# Minibinder replacements against a UPF0225 protein

The target was a UPF0225 protein from Betaproteobacteria.

Target sequence: MSPVDCPCGGGTFARCCGRFLDGGEQPATPEQLMRSRYSAYVLGRAGWLTETWHASTRPASLDLDEGTRWLGLTVKGAGLTSPEWGWVEFIARWRAAGPGQGAGRAHRLHERSRFVKDGGRWFYVDGDLFENG

Starting minibinder: MSKEDLKKELEDIRSIVDFLDKNEKGFSKESKKILSELKREVSYLQKKVNGVDNFAQYMNMFGKINKPARKLIALIAKIKKELGQ

Folding the sequences together gives this model.
Amino acid sequence: MSPVDCPCGGGTFARCCGRFLDGGEQPATPEQLMRSRYSAYVLGRAGWLTETWHASTRPASLDLDEGTRWLGLTVKGAGLTSPEWGWVEFIARWRAAGPGQGAGRAHRLHERSRFVKDGGRWFYVDGDLFENG
Amino acid sequence: MSKEDLKKELEDIRSIVDFLDKNEKGFSKESKKILSELKREVSYLQKKVNGVDNFAQYMNMFGKINKPARKLIALIAKIKKELGQ
């Protein structure tokens, strides 16, 4: 199921993250990759998340929560620190539907993510959370 | 938003599991087995949650917590039927 508007906020899905998730193109920048990974979380595309996760930091298994209601993405900045290393700073917001006292509450994370270009392709490595959520 | 929110959800689940474990008189053999599995699953996740340091790890742990949560809800319903039957 493909949306009309890209979940990442970058325009129509087909001309934005759909190029990568459905169209077989590779992201050319850390920002394009990060936006496509956000869209993958929204759309439940676990394969894309695994494939674009650098092997050095990739988890043994990935479980996506089907009940998450995504509220949006704000990209604060992006850049390269070298030809092979880049970063993206972003804020993501969502509502949880799981059990417990946080159910239905709006959640927010602010991160500066690191990306590496390996074999001509960009991969997510890890990131640092800002404490002032 | 921090790993402390994840820890709290796991603690809430663990509290219910511990209550059931302490009050298992009358549970079927199958319900006791499921409860034992839940204890191990929650303990494992409680250890793993300390390693959450970024968005991707957070979302992955968030998804993993839902499995034992659903299993616990189903177990409670099963036990109610066993004791009310």
């Amino acid at each position: 199921m493909s949306p009309v508007d890209c979940p990442c906020g970058g325009g129509t899905f087909a001309r934005c993250c759909g190029r990568f998730l459905d169209g077989g193109e590779q992201p050319a920048t850390p920002e394009q990759l990060m936006r496509s990974r956000y869209s993958a979380y929204v759309l439940g595309r676990a394969g894309w998340l695994t494939e674009t996760w650098h092997a050095s930091t990739r988890p043994a298994s990935l479980d996506l929560d089907e009940g998450t209601r995504w509220l949006g993405l704000t990209v604060k900045g992006a850049g390269l620190t070298s030809p092979e290393w880049g970063w993206v700073e972003f804020i993501a917001r969502w509502r949880a539907a799981g059990p417990g006292q946080g159910a239905g509450r709006a959640h927010r994370l602010h991160e500066r993510s690191r990306f590496v270009k390996d074999g001509g392709r960009w991969f997510y490595v890890d990131g640092d959370l800002f404490e002032n959520g | 938003m921090s790993k402390e929110d994840l820890k709290k959800e796991l603690e809430d689940i663990r509290s219910i599991v511990d209550f059931l474990d302490k009050n298992e008189k009358g549970f079927s053999k199958e319900s006791k087995k499921i409860l034992s599995e839940l204890k191990r699953e929650v303990s494992y996740l409680q250890k793993k949650v300390n390693g959450v340091d970024n968005f991707a790890q957070y979302m992955n742990m968030f998804g993993k917590i839902n499995k034992p949560a659903r299993k616990l809800i189903a177990l409670i319903a099963k036990i109610k039927k066993e004791l009310g039957q």

All structures and binding effects described here came from computation rather than measurement.

## The binder's loop and helices 1 and 3

Design 1 made the replacement D53H in the starting binder, which served as the reference. The loop aspartate had only grazed target G127 and L129. Predicted affinity was essentially unchanged. Histidine stayed just as peripheral, and the replacement was not kept.

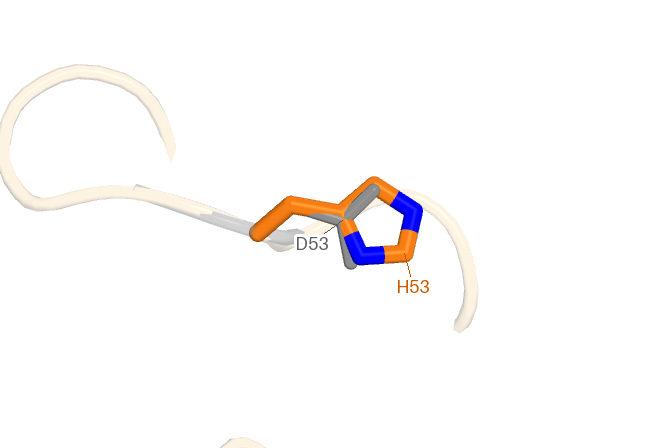
D53H, with no target residue near enough to draw; close-ups show the old side chain in gray, the new in orange and target residues in blue. Throughout, dashed lines are the polar contacts of just the one model drawn; some don't hold up in repeat predictions, and the text doesn't count them.

Design 2 combined E9K, M59L and N66Q. Binder E9 had skimmed target P99, M59 had rested against target Y41, W70 and W94, and N66 had hydrogen-bonded to target D65. The predicted effect was negative. No reliable pose emerged. Branched leucine may have fitted the aromatic cluster less well than flexible methionine, but its effect was not isolated.

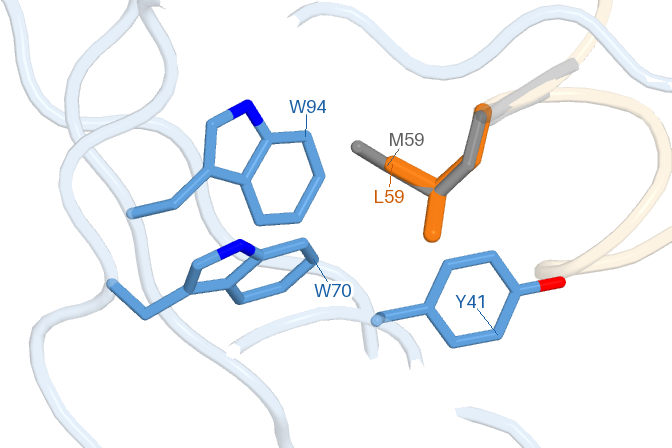
M59L beside target Y41, W70 and W94.

Design 3 introduced A56S, M59Q and N60Q in helix 3. Binder A56 had contacted target W53 and Y124, M59 had met the aromatic cluster, and N60 had hydrogen-bonded to the backbone of target S61 and D63. Predicted affinity decreased sharply. The binder could not be placed with confidence. A polar amide among aromatic rings, or a longer reach at position 60, could have been responsible.

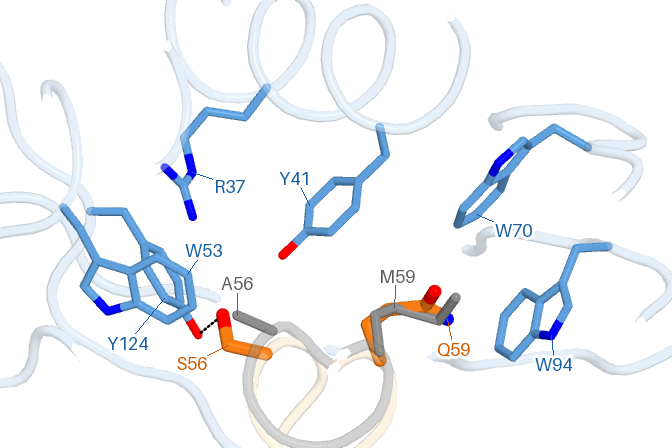
A56S and M59Q with target R37, Y41, W53, W70, W94 and Y124.

Design 4 carried D12N, N54L and A56R. Binder D12 had brushed target Q101, N54 had hydrogen-bonded to target Y124, and A56 had sat against target W53 and Y124. The set was computed to be strongly unfavorable, and the binding geometry was uncertain. Leucine could not supply asparagine's side-chain hydrogen bond, and arginine may have overfilled alanine's space.

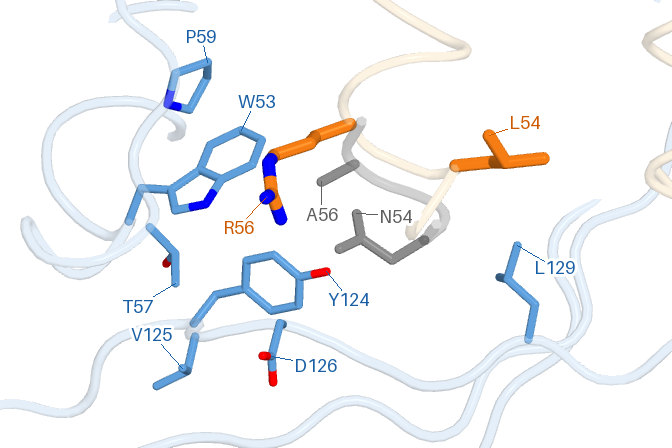
A56R and N54L near target W53, P59, Y124 and D126.

## The binder's N-terminal region and loop edge

Design 5 tested E9V in helix 1, where glutamate had made only glancing contact with target P99. The predicted effect was neutral. Valine settled against target Q101, apparently without net benefit, and the starting binder remained the reference.

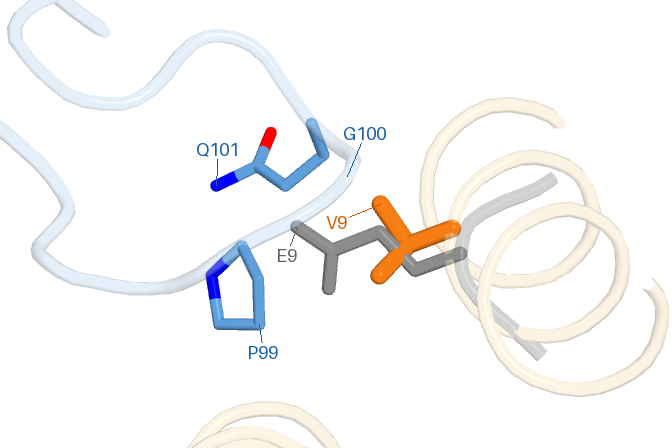
E9V with target P99, G100 and Q101.

Design 6 joined K8S, D53E and Y58V. Binder K8 had grazed target Q101, D53 had skirted target G127 and L129, and Y58 had leaned on target W94 and L109. Predicted affinity held roughly steady. Valine kept tyrosine's partners, suggesting that a ring was dispensable there. Binder S2 gained a hydrogen bond to the target R108 backbone, while binder F62 exchanged target D65 for W94 and H107.

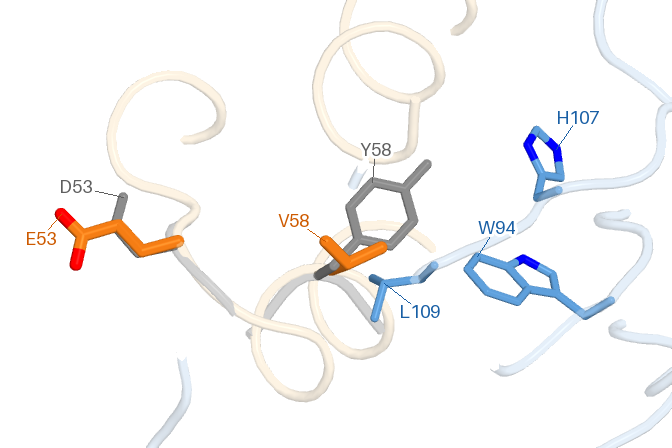
Y58V and D53E, shown with target W94, H107 and L109.

Design 7 made M1S, replacing a methionine that had lain against target H107 and R108. The change was computed to be about neutral. Serine held no lasting contact, and binder F62 traded target D65 for W94. The terminal packing therefore seemed to contribute little.

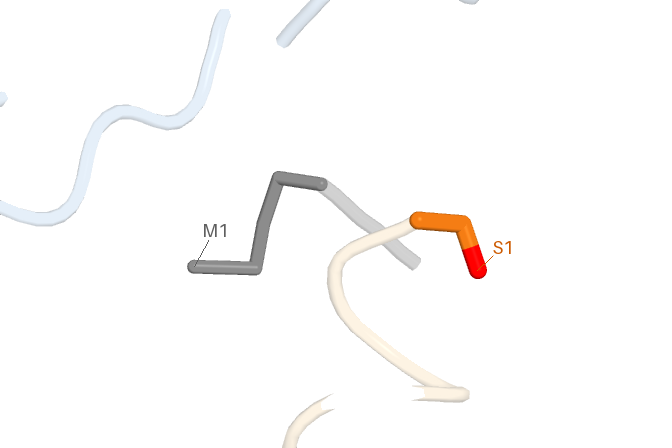
M1S, with the old binder overlaid on the new pose and no target residue within drawing range.

Design 8 tested N54R alone. The asparagine had hydrogen-bonded to target Y124 and nestled against target G127. The predicted effect was strongly negative, and no dependable pose was found. This loop site probably suited a short, neutral amide much better than a long, charged side chain.

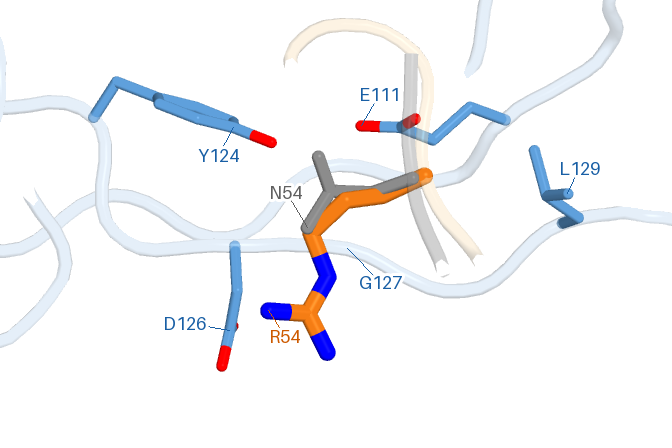
N54R among target E111, Y124, D126, G127 and L129.

Design 9 introduced K8Y, where lysine had scarcely reached target Q101. There was little change in predicted affinity. Tyrosine found no stable partner, like serine before it, suggesting that this position lay outside the working interface.

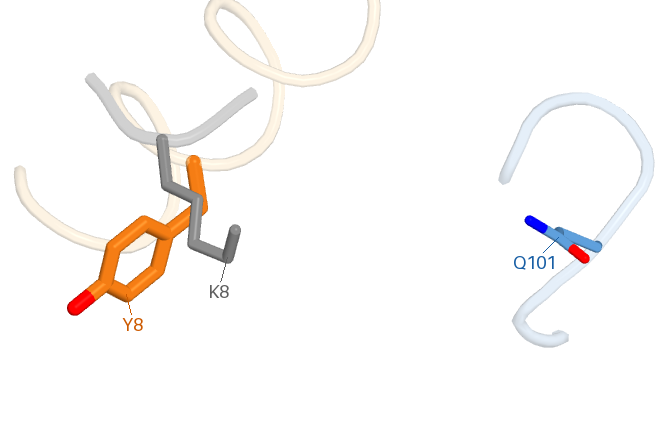
K8Y near target Q101.

## Binder helix 3 along the target's aromatic face and adjoining loop

Design 10 combined F55M, F62R and G63I. Binder F55 had been surrounded by target Y41, W70, F90, A92, W94 and L109. Binder F62 had contacted target D65 and A96, while G63 had skimmed target D63, L64 and D65. Predicted affinity decreased greatly, with no trustworthy pose. Removing phenylalanine from its hydrophobic pocket was a plausible cause, though the other replacements could also have contributed.

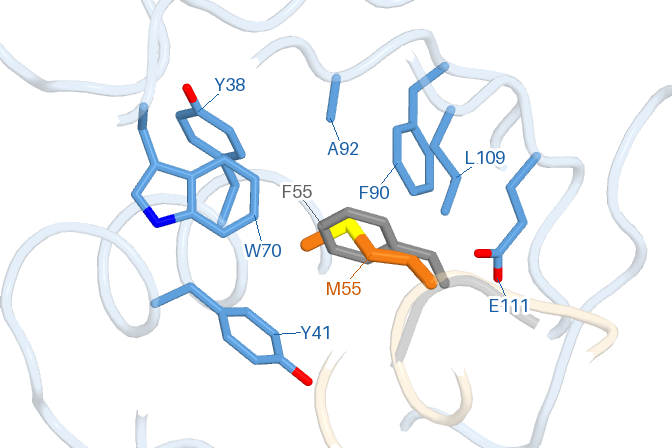
F55M with target Y38, Y41, W70, F90, A92, L109 and E111.

Design 11 carried D12A, G63N and K64R. Binder D12 had lightly touched target Q101, and G63 the target D63–D65 loop. Binder K64 had formed a hydrogen bond with target S61 and a salt bridge with target D63. The combination was computed to be unfavorable. Its pose was uncertain, so crowding of the loop by larger side chains remained only a possibility.

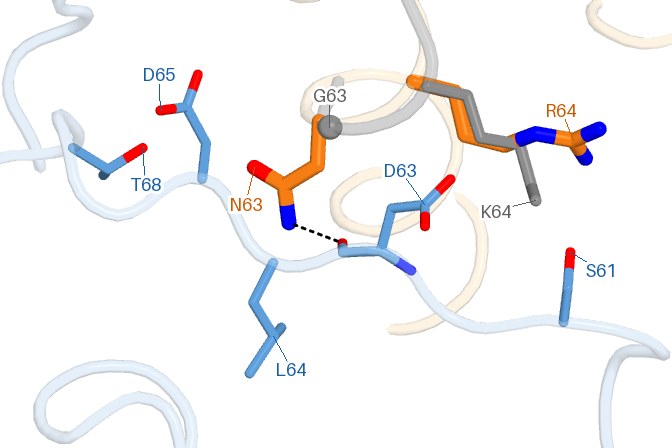
G63N and K64R beside target S61, D63, L64, D65 and T68.

Design 12 made G63A, at the glycine that had only just reached target D63, L64 and D65. Predicted affinity increased substantially, and this design became the reference. Alanine now sat snugly against that same stretch. Its methyl group probably filled a small gap, and its greater helical preference may have steadied helix 3.

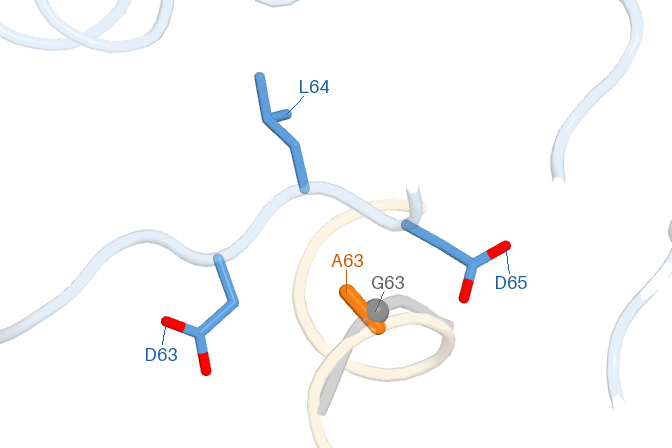
G63A with target D63, L64 and D65.

Design 13 added D53H, A56S and Y58M to the G63A reference. Binder D53 had grazed target G127 and L129, A56 had contacted target W53 and Y124, and Y58 had rested on target W94. The predicted effect was strongly negative. Yet serine kept alanine's packing and hydrogen-bonded to target R37 and Y41, while histidine stayed peripheral. Methionine met target L109 instead of W94, and binder F62 lost target D65. Lost packing may have mattered, but the contacts did not clearly explain so large a drop.

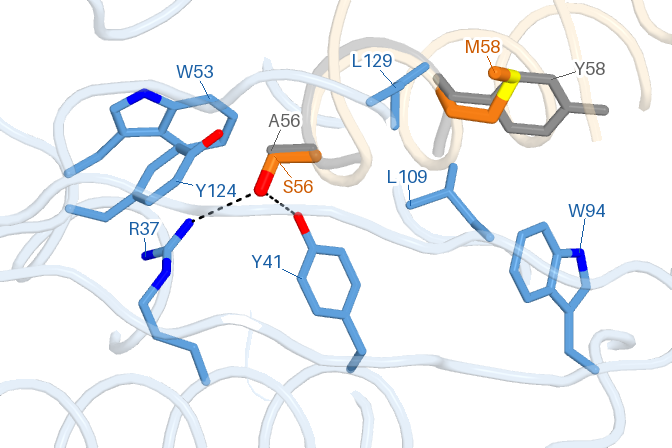
A56S and Y58M with target R37, Y41, W53, W94, L109 and Y124.

Design 14 brought together F55H, A56L and A63N. Binder F55 had occupied the hydrophobic pocket, A56 had abutted target W53 and Y124, and A63 had lain against the target D63–D65 loop. The trio was computed to be highly unfavorable and gave no credible pose. A more polar ring in the pocket, or extra bulk at either alanine site, could have disrupted the fit.

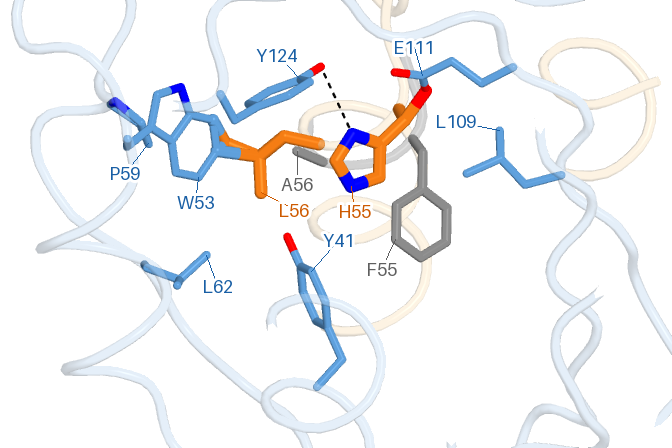
F55H and A56L near target Y41, W53, L109, E111 and Y124.

Design 15 combined A56S, Q57L and P68V. Binder A56 had contacted target W53 and Y124, whereas binder Q57 and P68 had lacked consistent partners. The predicted effect was positive, and all three joined G63A in the reference. Serine again hydrogen-bonded to target R37 and Y41, and leucine reached target W53 and P59, although binder K67 lost its salt bridge to target D63. Valine made no steady contact, but removing proline may have regularized the helix. No single replacement could be credited, particularly as A56S had also appeared in unfavorable designs.

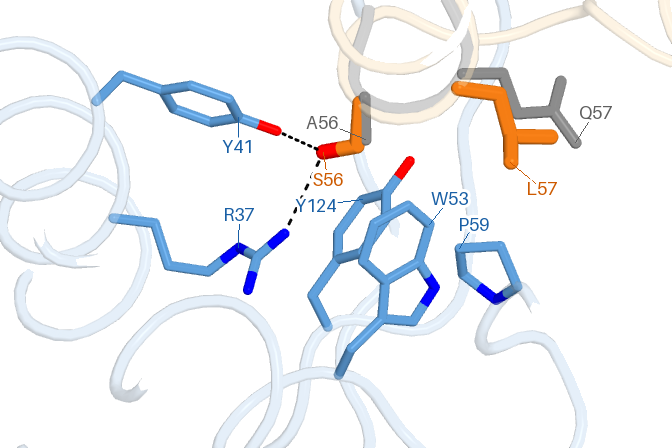
A56S and Q57L with target R37, Y41, W53, P59 and Y124.

## The rim of the interface

Design 16 tested D5E on this reference, at a helix 1 aspartate with no persistent target contact. Predicted affinity stayed about level. The longer glutamate formed a salt bridge with target R105, perhaps too exposed to water to add much, and it was not retained.

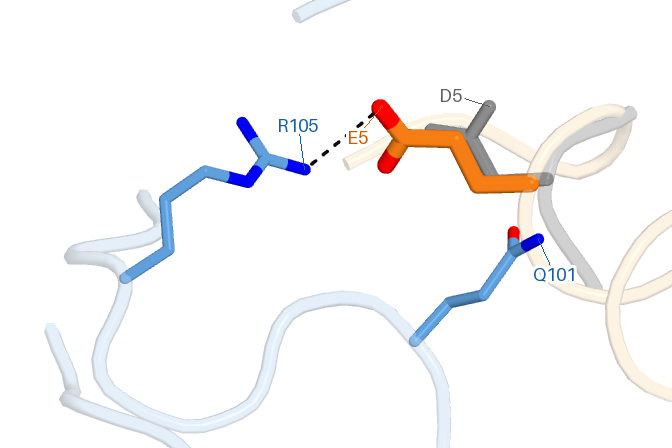
D5E near target Q101 and R105.

Design 17 applied D53H to the same reference, where aspartate still only brushed target G127 and L129. The computed effect was neutral. Histidine and binder N54 both gained hydrogen bonds to target D126, but these may merely have replaced bonds to water. The reference stood.

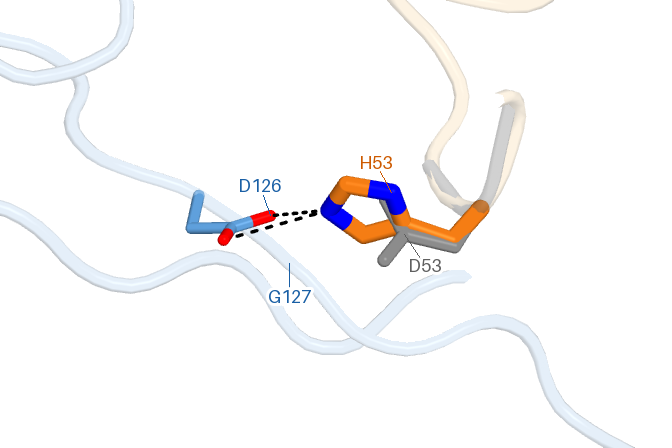
D53H beside target D126 and G127.

Design 18 made E9D, shortening a glutamate that in the reference lay against target G100. Predicted affinity hardly moved. Aspartate only skimmed target Q101, which, together with E9V, suggested a tolerant position.

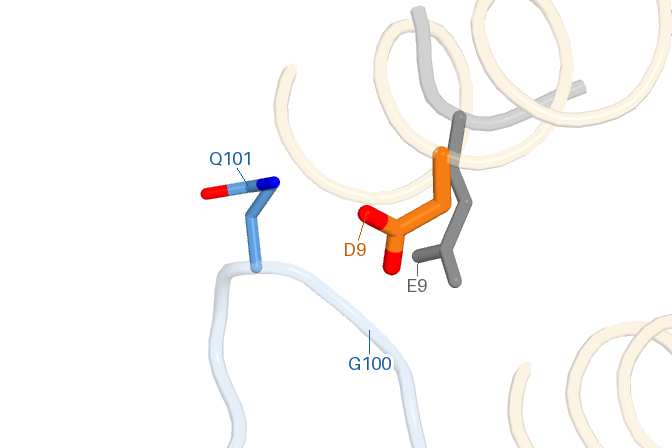
E9D with target G100 and Q101.

## The whole interface

Design 15 was the best overall, carrying A56S, Q57L, G63A and P68V. Its predicted affinity was far above that of the starting binder, and its interface was modelled with confidence.

Final sequence: MSKEDLKKELEDIRSIVDFLDKNEKGFSKESKKILSELKREVSYLQKKVNGVDNFSLYMNMFAKINKVARKLIALIAKIKKELGQ

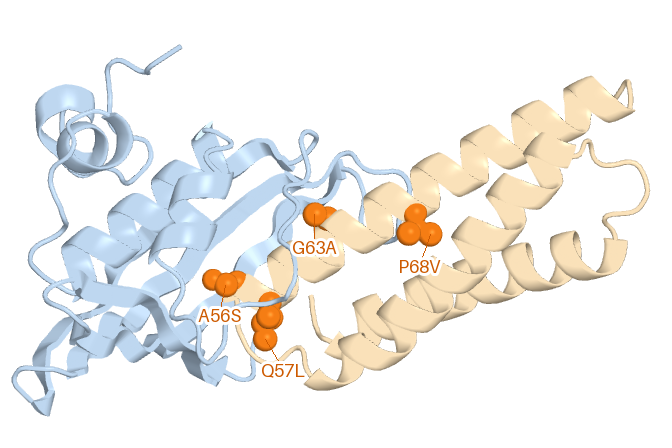
The final complex, with the target pale blue, the binder pale orange and side chains that differ from the start as orange spheres.

The predictions favored an interface carried by binder helix 3 and the preceding loop. Hydrophobic binder residues covered the target's aromatic face: F55 in the pocket, M59 against target Y41, W70 and W94, and L57 against target W53 and P59. Binder position 58 accepted tyrosine or, in one combination, valine against target W94 and L109.

Small side chains were favored at binder positions 56 (serine or alanine) and 63, where alanine gave the only isolated gain. Binder N54, N60, K64 and N66 supplied polar contacts to target Y124 and the S61–D65 loop, while added contacts at binder positions 5, 9 and 53 brought no predicted benefit.

The predictions argued most directly against arginine at binder position 54. On the less certain evidence of combined replacements, they also disfavored bulk at binder positions 56 and 63 and giving up F55 or M59.